User: The target is Pleckstrin homology-like domain family A member 2, and the binder is an antibody Fv.

Target sequence: MKMPGEVIREGELEKRSDSLFQFWKKKLVVLTKDSLSLFPDGHKRARGKELGFHSILKVDCVERTGKYIYFTIVTTDRKEIDFRCPDQSCWNASITMALIDFQNKRAIQDFKSRQELEQAAASRAAGPAAGDQRSQAGELATRSASV

Starting design: VH: EVQLVQSGPELKKPGASVKVSCKASGYYYTNRPLNWVRQAPGQGLEWMGWIKEGTGKPTYADDFKGRFVFSLDTSVSTAYLQISSLKAEDTAVYYCERLGIKSNWGQGTLVTVSS VL: DIQVTQSPSSLSASVGDRVTITCITSTDSDVTSNWYQQKPGKVPKLLISGADDLQPGVPSRFSGSGSGTDFTLTISSLQPEDVATYYCLQFLGSDVTFGQGTKVEIK

Co-folded model of the target and the binder:
Amino acid sequence: MKMPGEVIREGELEKRSDSLFQFWKKKLVVLTKDSLSLFPDGHKRARGKELGFHSILKVDCVERTGKYIYFTIVTTDRKEIDFRCPDQSCWNASITMALIDFQNKRAIQDFKSRQELEQAAASRAAGPAAGDQRSQAGELATRSASV
Amino acid sequence: EVQLVQSGPELKKPGASVKVSCKASGYYYTNRPLNWVRQAPGQGLEWMGWIKEGTGKPTYADDFKGRFVFSLDTSVSTAYLQISSLKAEDTAVYYCERLGIKSNWGQGTLVTVSS
Amino acid sequence: DIQVTQSPSSLSASVGDRVTITCITSTDSDVTSNWYQQKPGKVPKLLISGADDLQPGVPSRFSGSGSGTDFTLTISSLQPEDVATYYCLQFLGSDVTFGQGTKVEIK
């Protein structure tokens, strides 16, 4: 299940097509806290393409010309998706900020998960094995967890 | 900053084969078109066709169906043009072009076919 | 394949002149156009895509116009560094053809 789909920004962005000469095509773009969705012809009824932030490696600003900002989203499977936006719209900044926030939240969650596993491991290691400690007839030390 | 580096010049006899390479540096091959274009000495540009980097699916212009084969080796970020049964009229500079936000051209490979 | 007529085949103009190069495609369907520059001894360079879309880094004196089957490259004020051969590339789906080129020189 995706995170609740709060829309951070919605609007029009130009994407370079996948065709032979890669024309700029207008797309309705919906930015959420964990994804970027692209809809052809400005219609959300058509199935859009969703680009989840877990699949985005980086957003590279390639060029600014005064009229446009040109940027490329690089995916984790090494695809490049070219975009441009009017210079004042700064869509690249909006997407980058959302991506960074997503990555930071994942890093915090991963840290908390490791900390919980370490605490559980420490609790098993400190467990009740000490109760078996005392026979002089060939006695031993034991650990409560070994697995 | 993306560069396409092509193999060196070739001198061949009619009937031989040649394989021109086009190696990408500064990026991994992705899902972009790669065009092949030739230019005979003193002549204009001639579009030969393209290959889609992601799929390796070639498309040839009509005059280049048959003896001309485009291929990719993504493990070394290299595209190839192979020409079989070389003819004198195949003498040309062969360019690769990758289309991105900025168009990138290889430096060209001169293939000379002379008896 | 589609047939493309690019004109003129050569021209000579003064610095500051307006230069116009045209490409006409013989077909009953609309095509689209790219424009390339090739300076002497250099590799080609894309200037304009999709008839009128100026590539990043290309000087604003270059512009493209046209629709259907008739397309124009304009240099509003010719500069010495614009000496080159210019090619249109006309295309409809997989039917792709370069014009024969226009050699531009300075008087």
């Amino acid at each position: 299940m995706k995170m609740p789909g709060e829309v951070i920004r919605e609007g029009e962005l130009e994407k370079r097509s996948d065709s032979l000469f890669q024309f700029w095509k207008k797309k309705l773009v919906v930015l959420t806290k964990d994804s970027l969705s692209l809809f052809p012809d400005g219609h959300k009824r058509a199935r859009g393409k969703e680009l989840g932030f877990h699949s985005i490696l980086k957003v590279d600003c390639v060029e600014r010309t005064g009229k446009y900002i040109y940027f490329t989203i690089v995916t984790t499977d090494r695809k490049e998706i070219d975009f441009r936006c009017p210079d004042q719209s700064c869509w690249n900044a909006s997407i980058t900020m959302a991506l960074i926030d997503f990555q930071n939240k994942r890093a915090i969650q991963d840290f908390k998960s490791r900390q919980e596993l370490e605490q559980a491991a420490a609790s098993r290691a400190a467990g009740p094995a000490a109760g078996d400690q005392r026979s002089q007839a060939g006695e031993l030390a034991t650990r409560s967890a070994s697995v | 900053e993306v560069q396409l580096v092509q193999s060196g010049p070739e001198l061949k006899k009619p009937g031989a084969s040649v394989k021109v390479s086009c190696k990408a540096s500064g990026y991994y091959y992705t899902n972009r078109p790669l065009n092949w274009v030739r230019q005979a000495p003193g002549q204009g540009l001639e579009w030969m066709g393209w290959i889609k980097e992601g799929t390796g699916k070639p498309t040839y212009a009509d005059d280049f169906k048959g003896r001309f084969v485009f291929s990719l080796d993504t493990s070394v970020s290299t595209a190839y043009l192979q020409i079989s049964s070389l003819k004198a009229e195949d003498t040309a500079v062969y360019y690769c072009e990758r289309l991105g936000i900025k168009s990138n051209w290889g430096q060209g490979t001169l293939v000379t076919v002379s008896s | 394949d589609i047939q493309v007529t690019q004109s003129p085949s050569s021209l000579s103009a003064s610095v500051g002149d307006r230069v116009t190069i045209t490409c006409i495609t013989s077909t009953d369907s609309d095509v689209t156009s790219n424009w390339y520059q090739q300076k002497p001894g250099k590799v080609p360079k894309l200037l304009i895509s999709g008839a009128d879309d100026l590539q990043p880094g290309v000087p604003s004196r270059f512009s493209g116009s046209g629709s259907g089957t008739d397309f124009t490259l304009t240099i509003s004020s010719l500069q010495p560094e614009d000496v080159a051969t210019y090619y249109c590339l006309q295309f409809l789906g997989s039917d792709v053809t370069f014009g024969q080129g226009t050699k531009v020189e300075i008087k």

Where does the antibody sit?

Expert: It covers strands bearing both charged and hydrophobic side chains, plus a loop carrying Leu20, Phe21 and Phe23. Antibody residues are marked HC (heavy chain) or LC (light chain) and numbered sequentially along each chain; unmarked residues are the target's. All structures and binding effects here are a prediction model's presumably reasonable estimates, not measurements.

User: What does HC Arg32Gly + HC Ile101Met + LC Asn34Tyr do in the first round?

Expert: HC Arg32 forms salt bridges with Glu80 and Asp82, HC Ile101 rests against Val62, Tyr70, Phe71 and Asp82, and LC Asn34 grazes Phe21 and Phe23. The predicted loss is large. No reliable placement emerges, so blaming the missing bridges is only a guess. The starting design remains the template, the best so far, on which swaps are made.

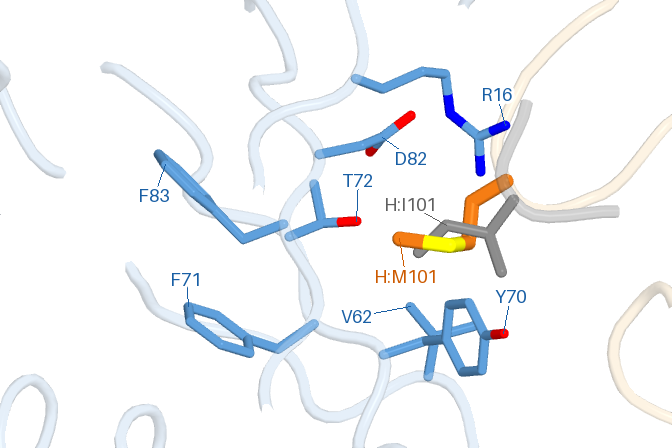
HC Ile101Met is shown near Val62, Tyr70 and Asp82, with the old side chain gray, the new one orange and target residues blue. Each close-up shows one of several predicted models, with close polar atoms joined by dashes; some don't hold up in repeat predictions, and the text doesn't count them.

User: What about HC Ile101Leu + LC Thr32Asn + LC Leu89Tyr?

Expert: HC Ile101 lies on the strands, LC Thr32 touches Phe23, and LC Leu89 touches Phe21. Predicted affinity decreases. HC Leu101 trades Phe71 for Trp24, LC Asn32 keeps Phe23, and LC Tyr89 loses Phe21. Poorer packing at either patch could be responsible.

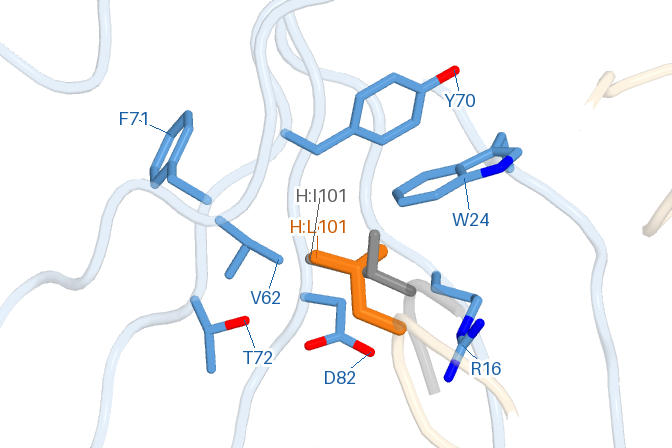
HC Ile101Leu is shown with Trp24, Val62, Tyr70 and Phe71.

User: And HC Tyr28Asp + HC Asn31His + HC Pro33Tyr?

Expert: HC Tyr28 leans on Arg78, HC Asn31 has no stable partner, and HC Pro33 meets Leu20 and Gln22. This is a predicted loss. HC Asp28 pairs with Arg78, HC His31 hydrogen-bonds to Glu80's backbone, and HC Tyr33 touches Ser19 and Leu20. These plausible contacts leave the loss unexplained.

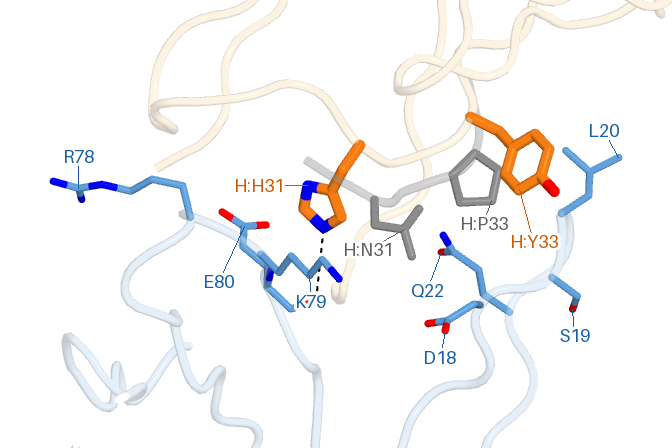
HC Pro33Tyr + HC Asn31His appear with Ser19, Leu20 and Glu80.

User: How does HC Asn31Asp + HC Gly100Glu + LC Phe91Leu fare?

Expert: HC Asn31 is unengaged, HC Gly100's backbone bonds to Arg16, and LC Phe91 touches Phe21 and Phe23. Predicted affinity decreases. HC Asp31 pairs with Lys79 but nears Asp18, HC Glu100 approaches Glu80, and LC Leu91 keeps only Phe21. HC Arg98 also loses its bridge to Glu80. Repulsion between acids may contribute.

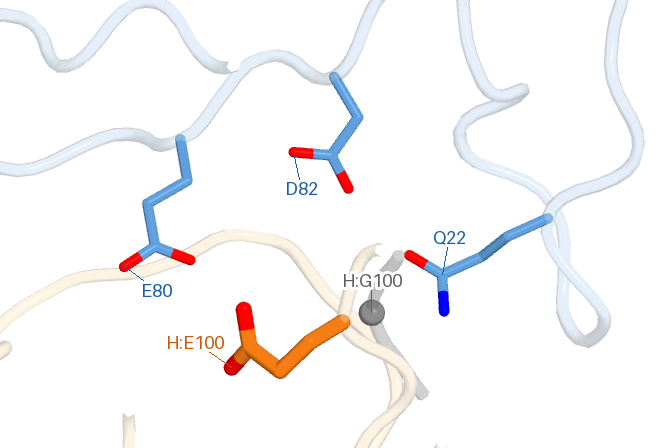
HC Gly100Glu is drawn with Gln22, Glu80 and Asp82.

User: What happens with HC Lys102Ile + LC Ser29Ile?

Expert: HC Lys102 forms a salt bridge with Glu63, while LC Ser29 makes no lasting contact. Predicted affinity is about unchanged, so the template stays. HC Ile102 only brushes Val62 and Glu63, and LC Ile29 remains free. A new backbone hydrogen bond from HC Tyr28 to Arg78 may offset the lost bridge.

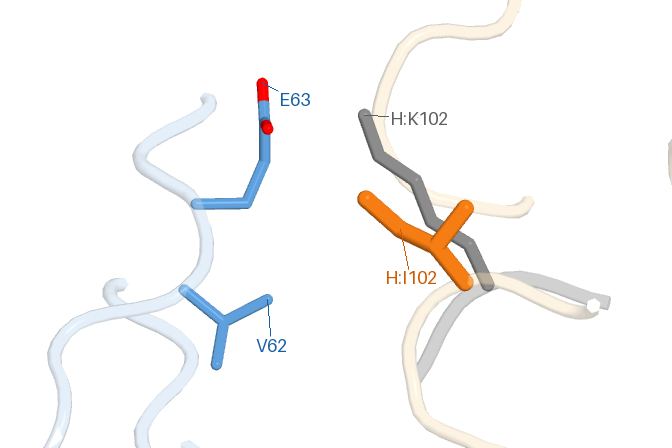
HC Lys102Ile is shown beside Val62 and Glu63.

User: And HC Pro33Thr + LC Leu89Tyr + LC Phe91Leu?

Expert: HC Pro33 contacts Leu20 and Gln22, both LC residues contact Phe21, and LC Phe91 also reaches Phe23. The round gives a predicted loss. HC Thr33 has no stable partner, and the new LC residues touch only Phe21, suggesting a thinner grip on the loop.

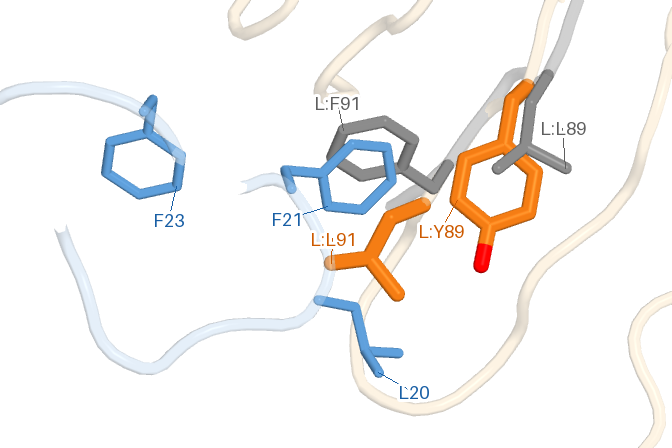
LC Phe91Leu + LC Leu89Tyr appear with Leu20, Phe21 and Phe23.

User: What about HC Pro33Tyr + HC Leu34Ile?

Expert: HC Pro33 meets Leu20 and Gln22, while HC Leu34 has no regular contact. There is no clear predicted change. HC Tyr33 keeps Leu20, HC Ile34 stays unengaged, and HC Trp47 shifts from Leu20 to Phe21. Packing seems merely redistributed.

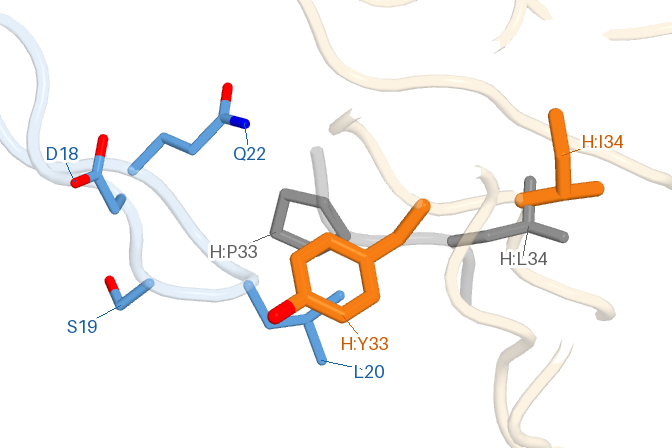
HC Pro33Tyr + HC Leu34Ile are drawn with Asp18, Leu20 and Gln22.

User: What does HC Tyr28Leu + LC Phe91Tyr do?

Expert: HC Tyr28 touches Arg78, and LC Phe91 touches Phe21 and Phe23. Predicted affinity holds roughly level. HC Leu28 lets go of Arg78 and LC Tyr91 retains only Phe21, so the lost contacts seem to matter little in this template.

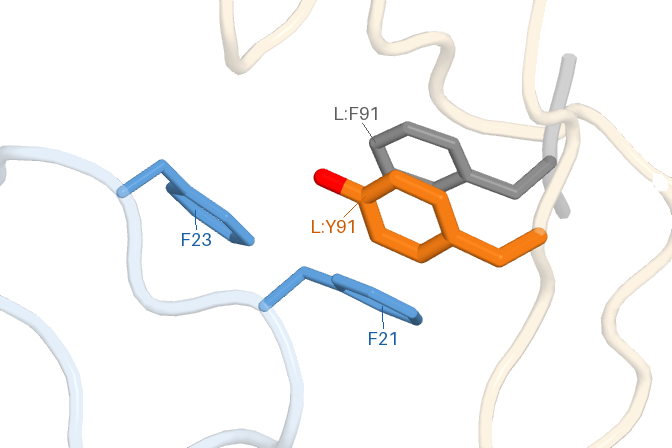
LC Phe91Tyr is shown with Phe21 and Phe23.

User: And HC Asn31Asp + HC Ile101Val + LC Gly50Asp?

Expert: HC Asn31 is free, HC Ile101 sits on the patch around Phe71, and LC Gly50 skims Phe23. A predicted loss follows. HC Asp31 pairs with Lys79, HC Val101 gains backbone bonds to Arg16 and Asp82 but loses Phe71, and LC Asp50 lies against Phe23. Reduced packing, or the cost of stripping water from an acid beside a ring, may outweigh the new bonds.

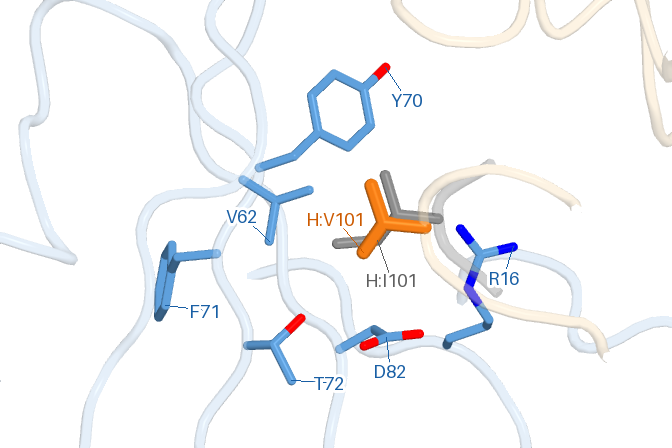
HC Ile101Val appears with Arg16, Val62, Phe71 and Asp82.

User: How about HC Pro33Lys + LC Asp30Gly?

Expert: HC Pro33 touches Leu20 and Gln22, while LC Asp30 has no stable partner. Predicted affinity increases, and this becomes the template. HC Lys33 keeps Leu20 and hydrogen-bonds to Asp18's backbone, HC Tyr28 adds Val74 and Glu80, and LC Gly30 stays unengaged. Lysine plausibly suits this loop by offering both a hydrocarbon stem and a charged tip, though neither swap is tested alone.

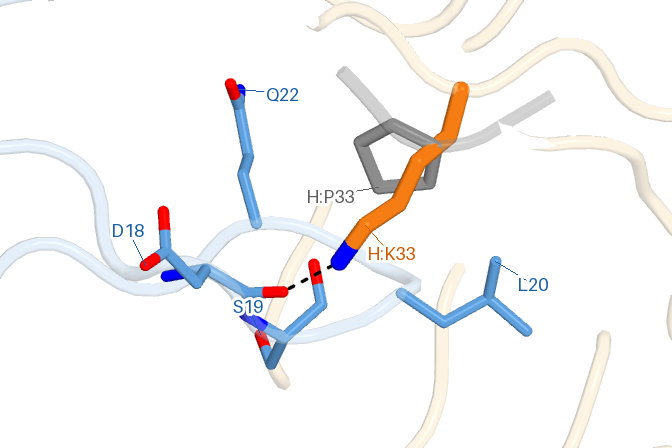
HC Pro33Lys is shown with Asp18, Ser19, Leu20 and Gln22.

User: What comes of HC Thr30Glu + HC Lys102Ile + LC Val31Ile?

Expert: HC Thr30 bonds to Arg78's backbone, HC Lys102 pairs with Glu63, and LC Val31 is free. Against the new template, predicted affinity decreases. HC Glu30 holds Arg78 backbone to backbone, HC Ile102 touches Val62, and LC Ile31 finds no partner. The Glu63 bridge disappears and HC Tyr28 loses much of its hold; either could be costly.

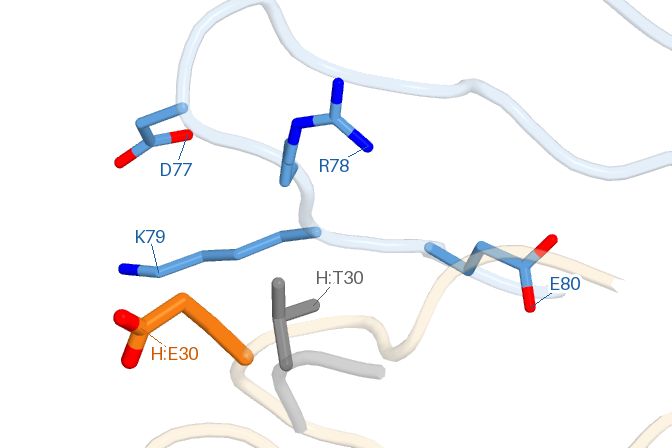
HC Thr30Glu is drawn with Asp77, Arg78, Lys79 and Glu80.

User: And HC Lys33Tyr + LC Val31Ile + LC Thr32Asn?

Expert: HC Lys33 holds Asp18 and Leu20, LC Val31 is free, and LC Thr32 touches Phe23. The prediction is essentially unchanged, and the template stays. HC Tyr33 covers Ser19 and Leu20, while both new LC residues graze Phe23. HC Tyr28 loses Val74 and Glu80, perhaps balanced by HC Trp47 reaching Phe21.

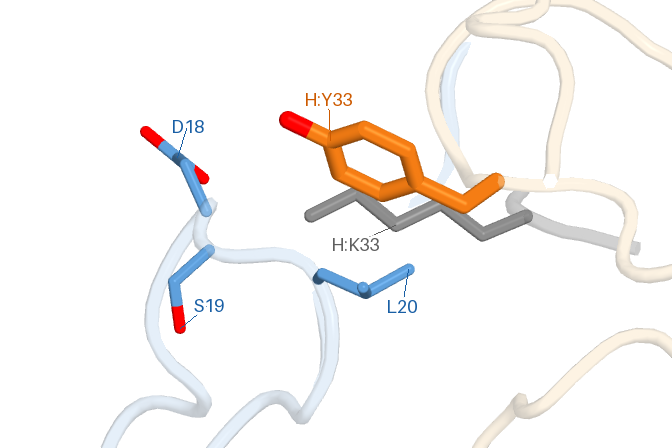
HC Lys33Tyr appears beside Asp18, Ser19 and Leu20.

User: What about HC Lys102Ile + LC Val31Ile?

Expert: HC Lys102 bridges to Glu63, and LC Val31 lacks a partner. The pair brings a predicted loss. LC Ile31 reaches Phe21, but HC Ile102 scarcely meets Glu63. The missing bridge is a likely cause, although its removal is tolerated alongside LC Ser29Ile in the starting design, so context seems to matter.

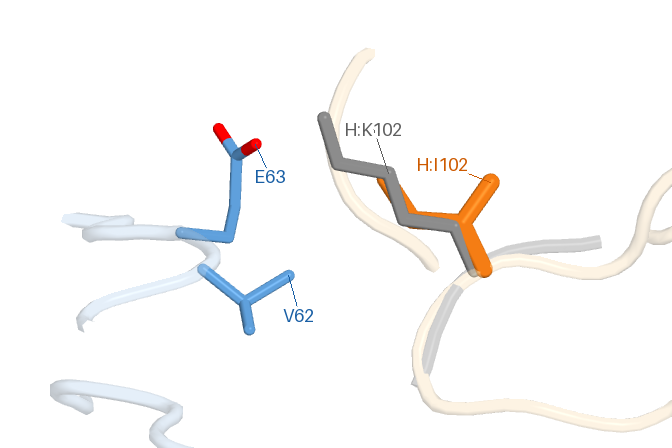
HC Lys102Ile is drawn with Val62 and Glu63.

User: How does LC Val31Ile + LC Thr32Asn + LC Phe91Leu fare?

Expert: LC Val31 is free, LC Thr32 touches Phe23, and LC Phe91 touches Phe21 and Phe23. The result is a predicted gain, and all three swaps join the template. LC Ile31 meets Phe23, LC Asn32 meets both rings, and LC Leu91 keeps Phe21. HC Lys33 and HC Lys52 now form salt bridges with Asp18 and HC Trp50 reaches Ser19, while HC Arg98 loses its Glu80 bridge. Each swap also appears in losing rounds, so this combination may let the loop settle differently.

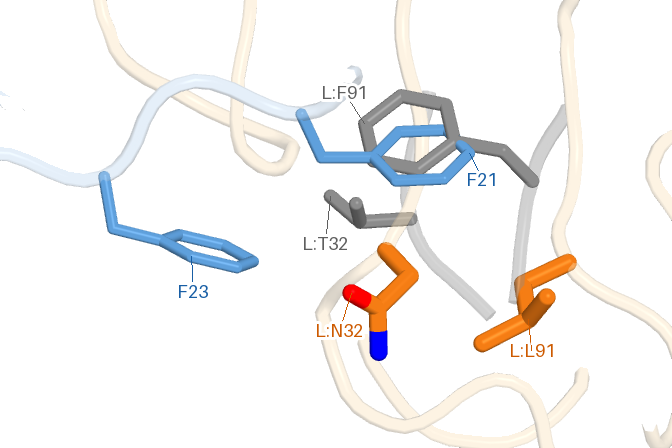
LC Thr32Asn + LC Phe91Leu are shown with Phe21 and Phe23.

User: What does HC Tyr28Leu + LC Ser33Leu do?

Expert: HC Tyr28 now lies against Val74, Arg78 and Glu80, with a backbone bond to Glu80, while LC Ser33 brushes Phe21. Predicted affinity decreases sharply. Neither leucine makes lasting contact, and HC Lys33 loses its Asp18 bridge. HC Tyr28 may matter more now that it is better engaged, or the bulkier LC Leu33 may disturb the fit around the loop.

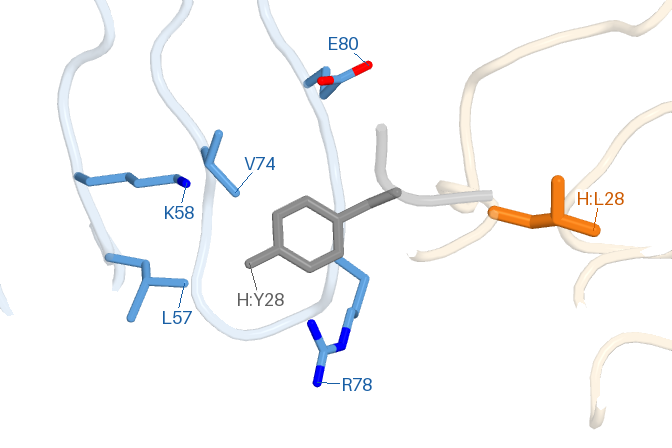
HC Tyr28Leu appears with Val74, Arg78 and Glu80.

User: And HC Tyr27Phe + HC Asn31Ser + LC Leu89Val?

Expert: HC Tyr27 grazes Glu80, HC Asn31 touches Lys79 and bonds to Glu80's backbone, and LC Leu89 contacts Leu20 and Phe21. This round gives a large predicted loss. HC Ser31 preserves its contacts, but HC Phe27 disengages, LC Val89 loses Leu20, and HC Tyr28 slips off Val74 and Glu80. That lost packing may outweigh a restored bridge from HC Arg98 to Glu80.

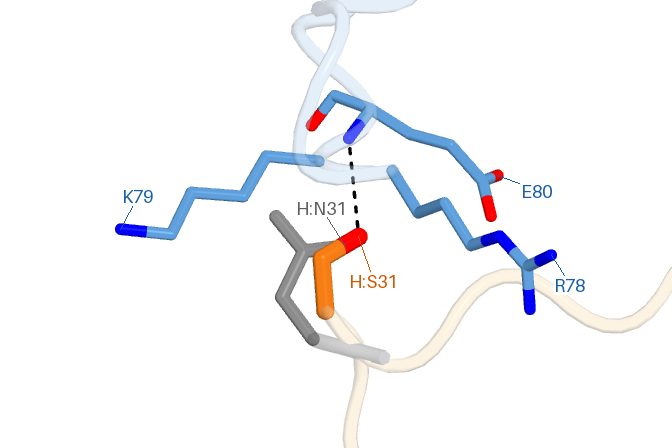
HC Asn31Ser is drawn with Arg78, Lys79 and Glu80.

User: What about HC Lys102Asn + LC Asn32Met?

Expert: HC Lys102 pairs with Glu63, and LC Asn32 touches Phe21 and Phe23. Predicted affinity decreases. LC Met32 keeps both rings, but HC Asn102 only skims Val62 and Glu63, and HC Trp50 loses Ser19. Removing the charge pair is again a plausible cause.

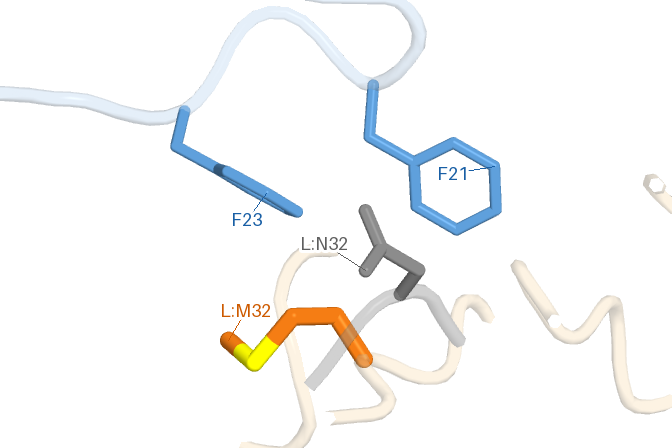
LC Asn32Met is shown beside Phe21 and Phe23.

User: Which design is best overall?

Expert: It is the template carrying HC Pro33Lys + LC Asp30Gly + LC Val31Ile + LC Thr32Asn + LC Phe91Leu, a large predicted gain over the start with a confidently modelled interface.

Final design: VH: EVQLVQSGPELKKPGASVKVSCKASGYYYTNRKLNWVRQAPGQGLEWMGWIKEGTGKPTYADDFKGRFVFSLDTSVSTAYLQISSLKAEDTAVYYCERLGIKSNWGQGTLVTVSS VL: DIQVTQSPSSLSASVGDRVTITCITSTDSGINSNWYQQKPGKVPKLLISGADDLQPGVPSRFSGSGSGTDFTLTISSLQPEDVATYYCLQLLGSDVTFGQGTKVEIK

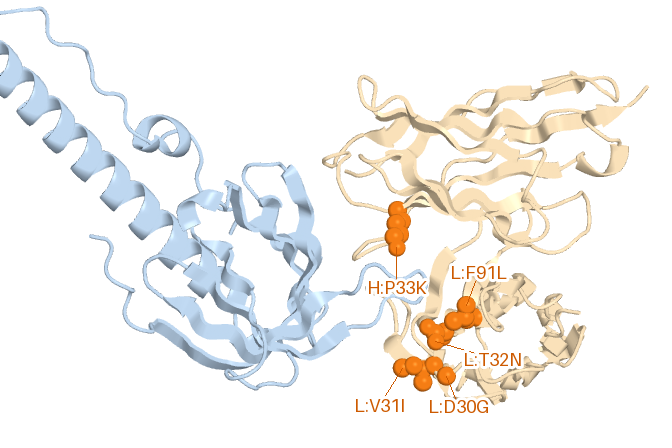
The whole complex shows the target in pale blue and the binder in pale orange, with side chains that differ from the start as orange spheres.

User: What does this target want from a binder?

Expert: The predictions favor a mostly hydrophobic cradle for the loop. HC Trp47, HC Trp50, HC Leu99 and LC Val96 surround Leu20, LC Leu89 and LC Leu91 meet Phe21, and LC Ile31 and the polar LC Asn32 cover Phe23. On the strands, they favor isoleucine at HC 101 against Val62, Tyr70 and Phe71, an aromatic HC Tyr28 across Val74, Arg78 and Glu80, and small polar residues at HC 30 and HC 31 bonding to the target's backbone.

They also favor positive charges facing the target's acids: HC Arg32 at Glu80 and Asp82, HC Lys33 and HC Lys52 at Asp18, and HC Lys102 at Glu63. They lean against acids at HC 31 or HC 100, replacing HC Arg32, HC Ile101 or LC Leu89, and, in the improved templates, giving up HC Tyr28 or HC Lys102. Because every round combines swaps, each of these preferences is an inference.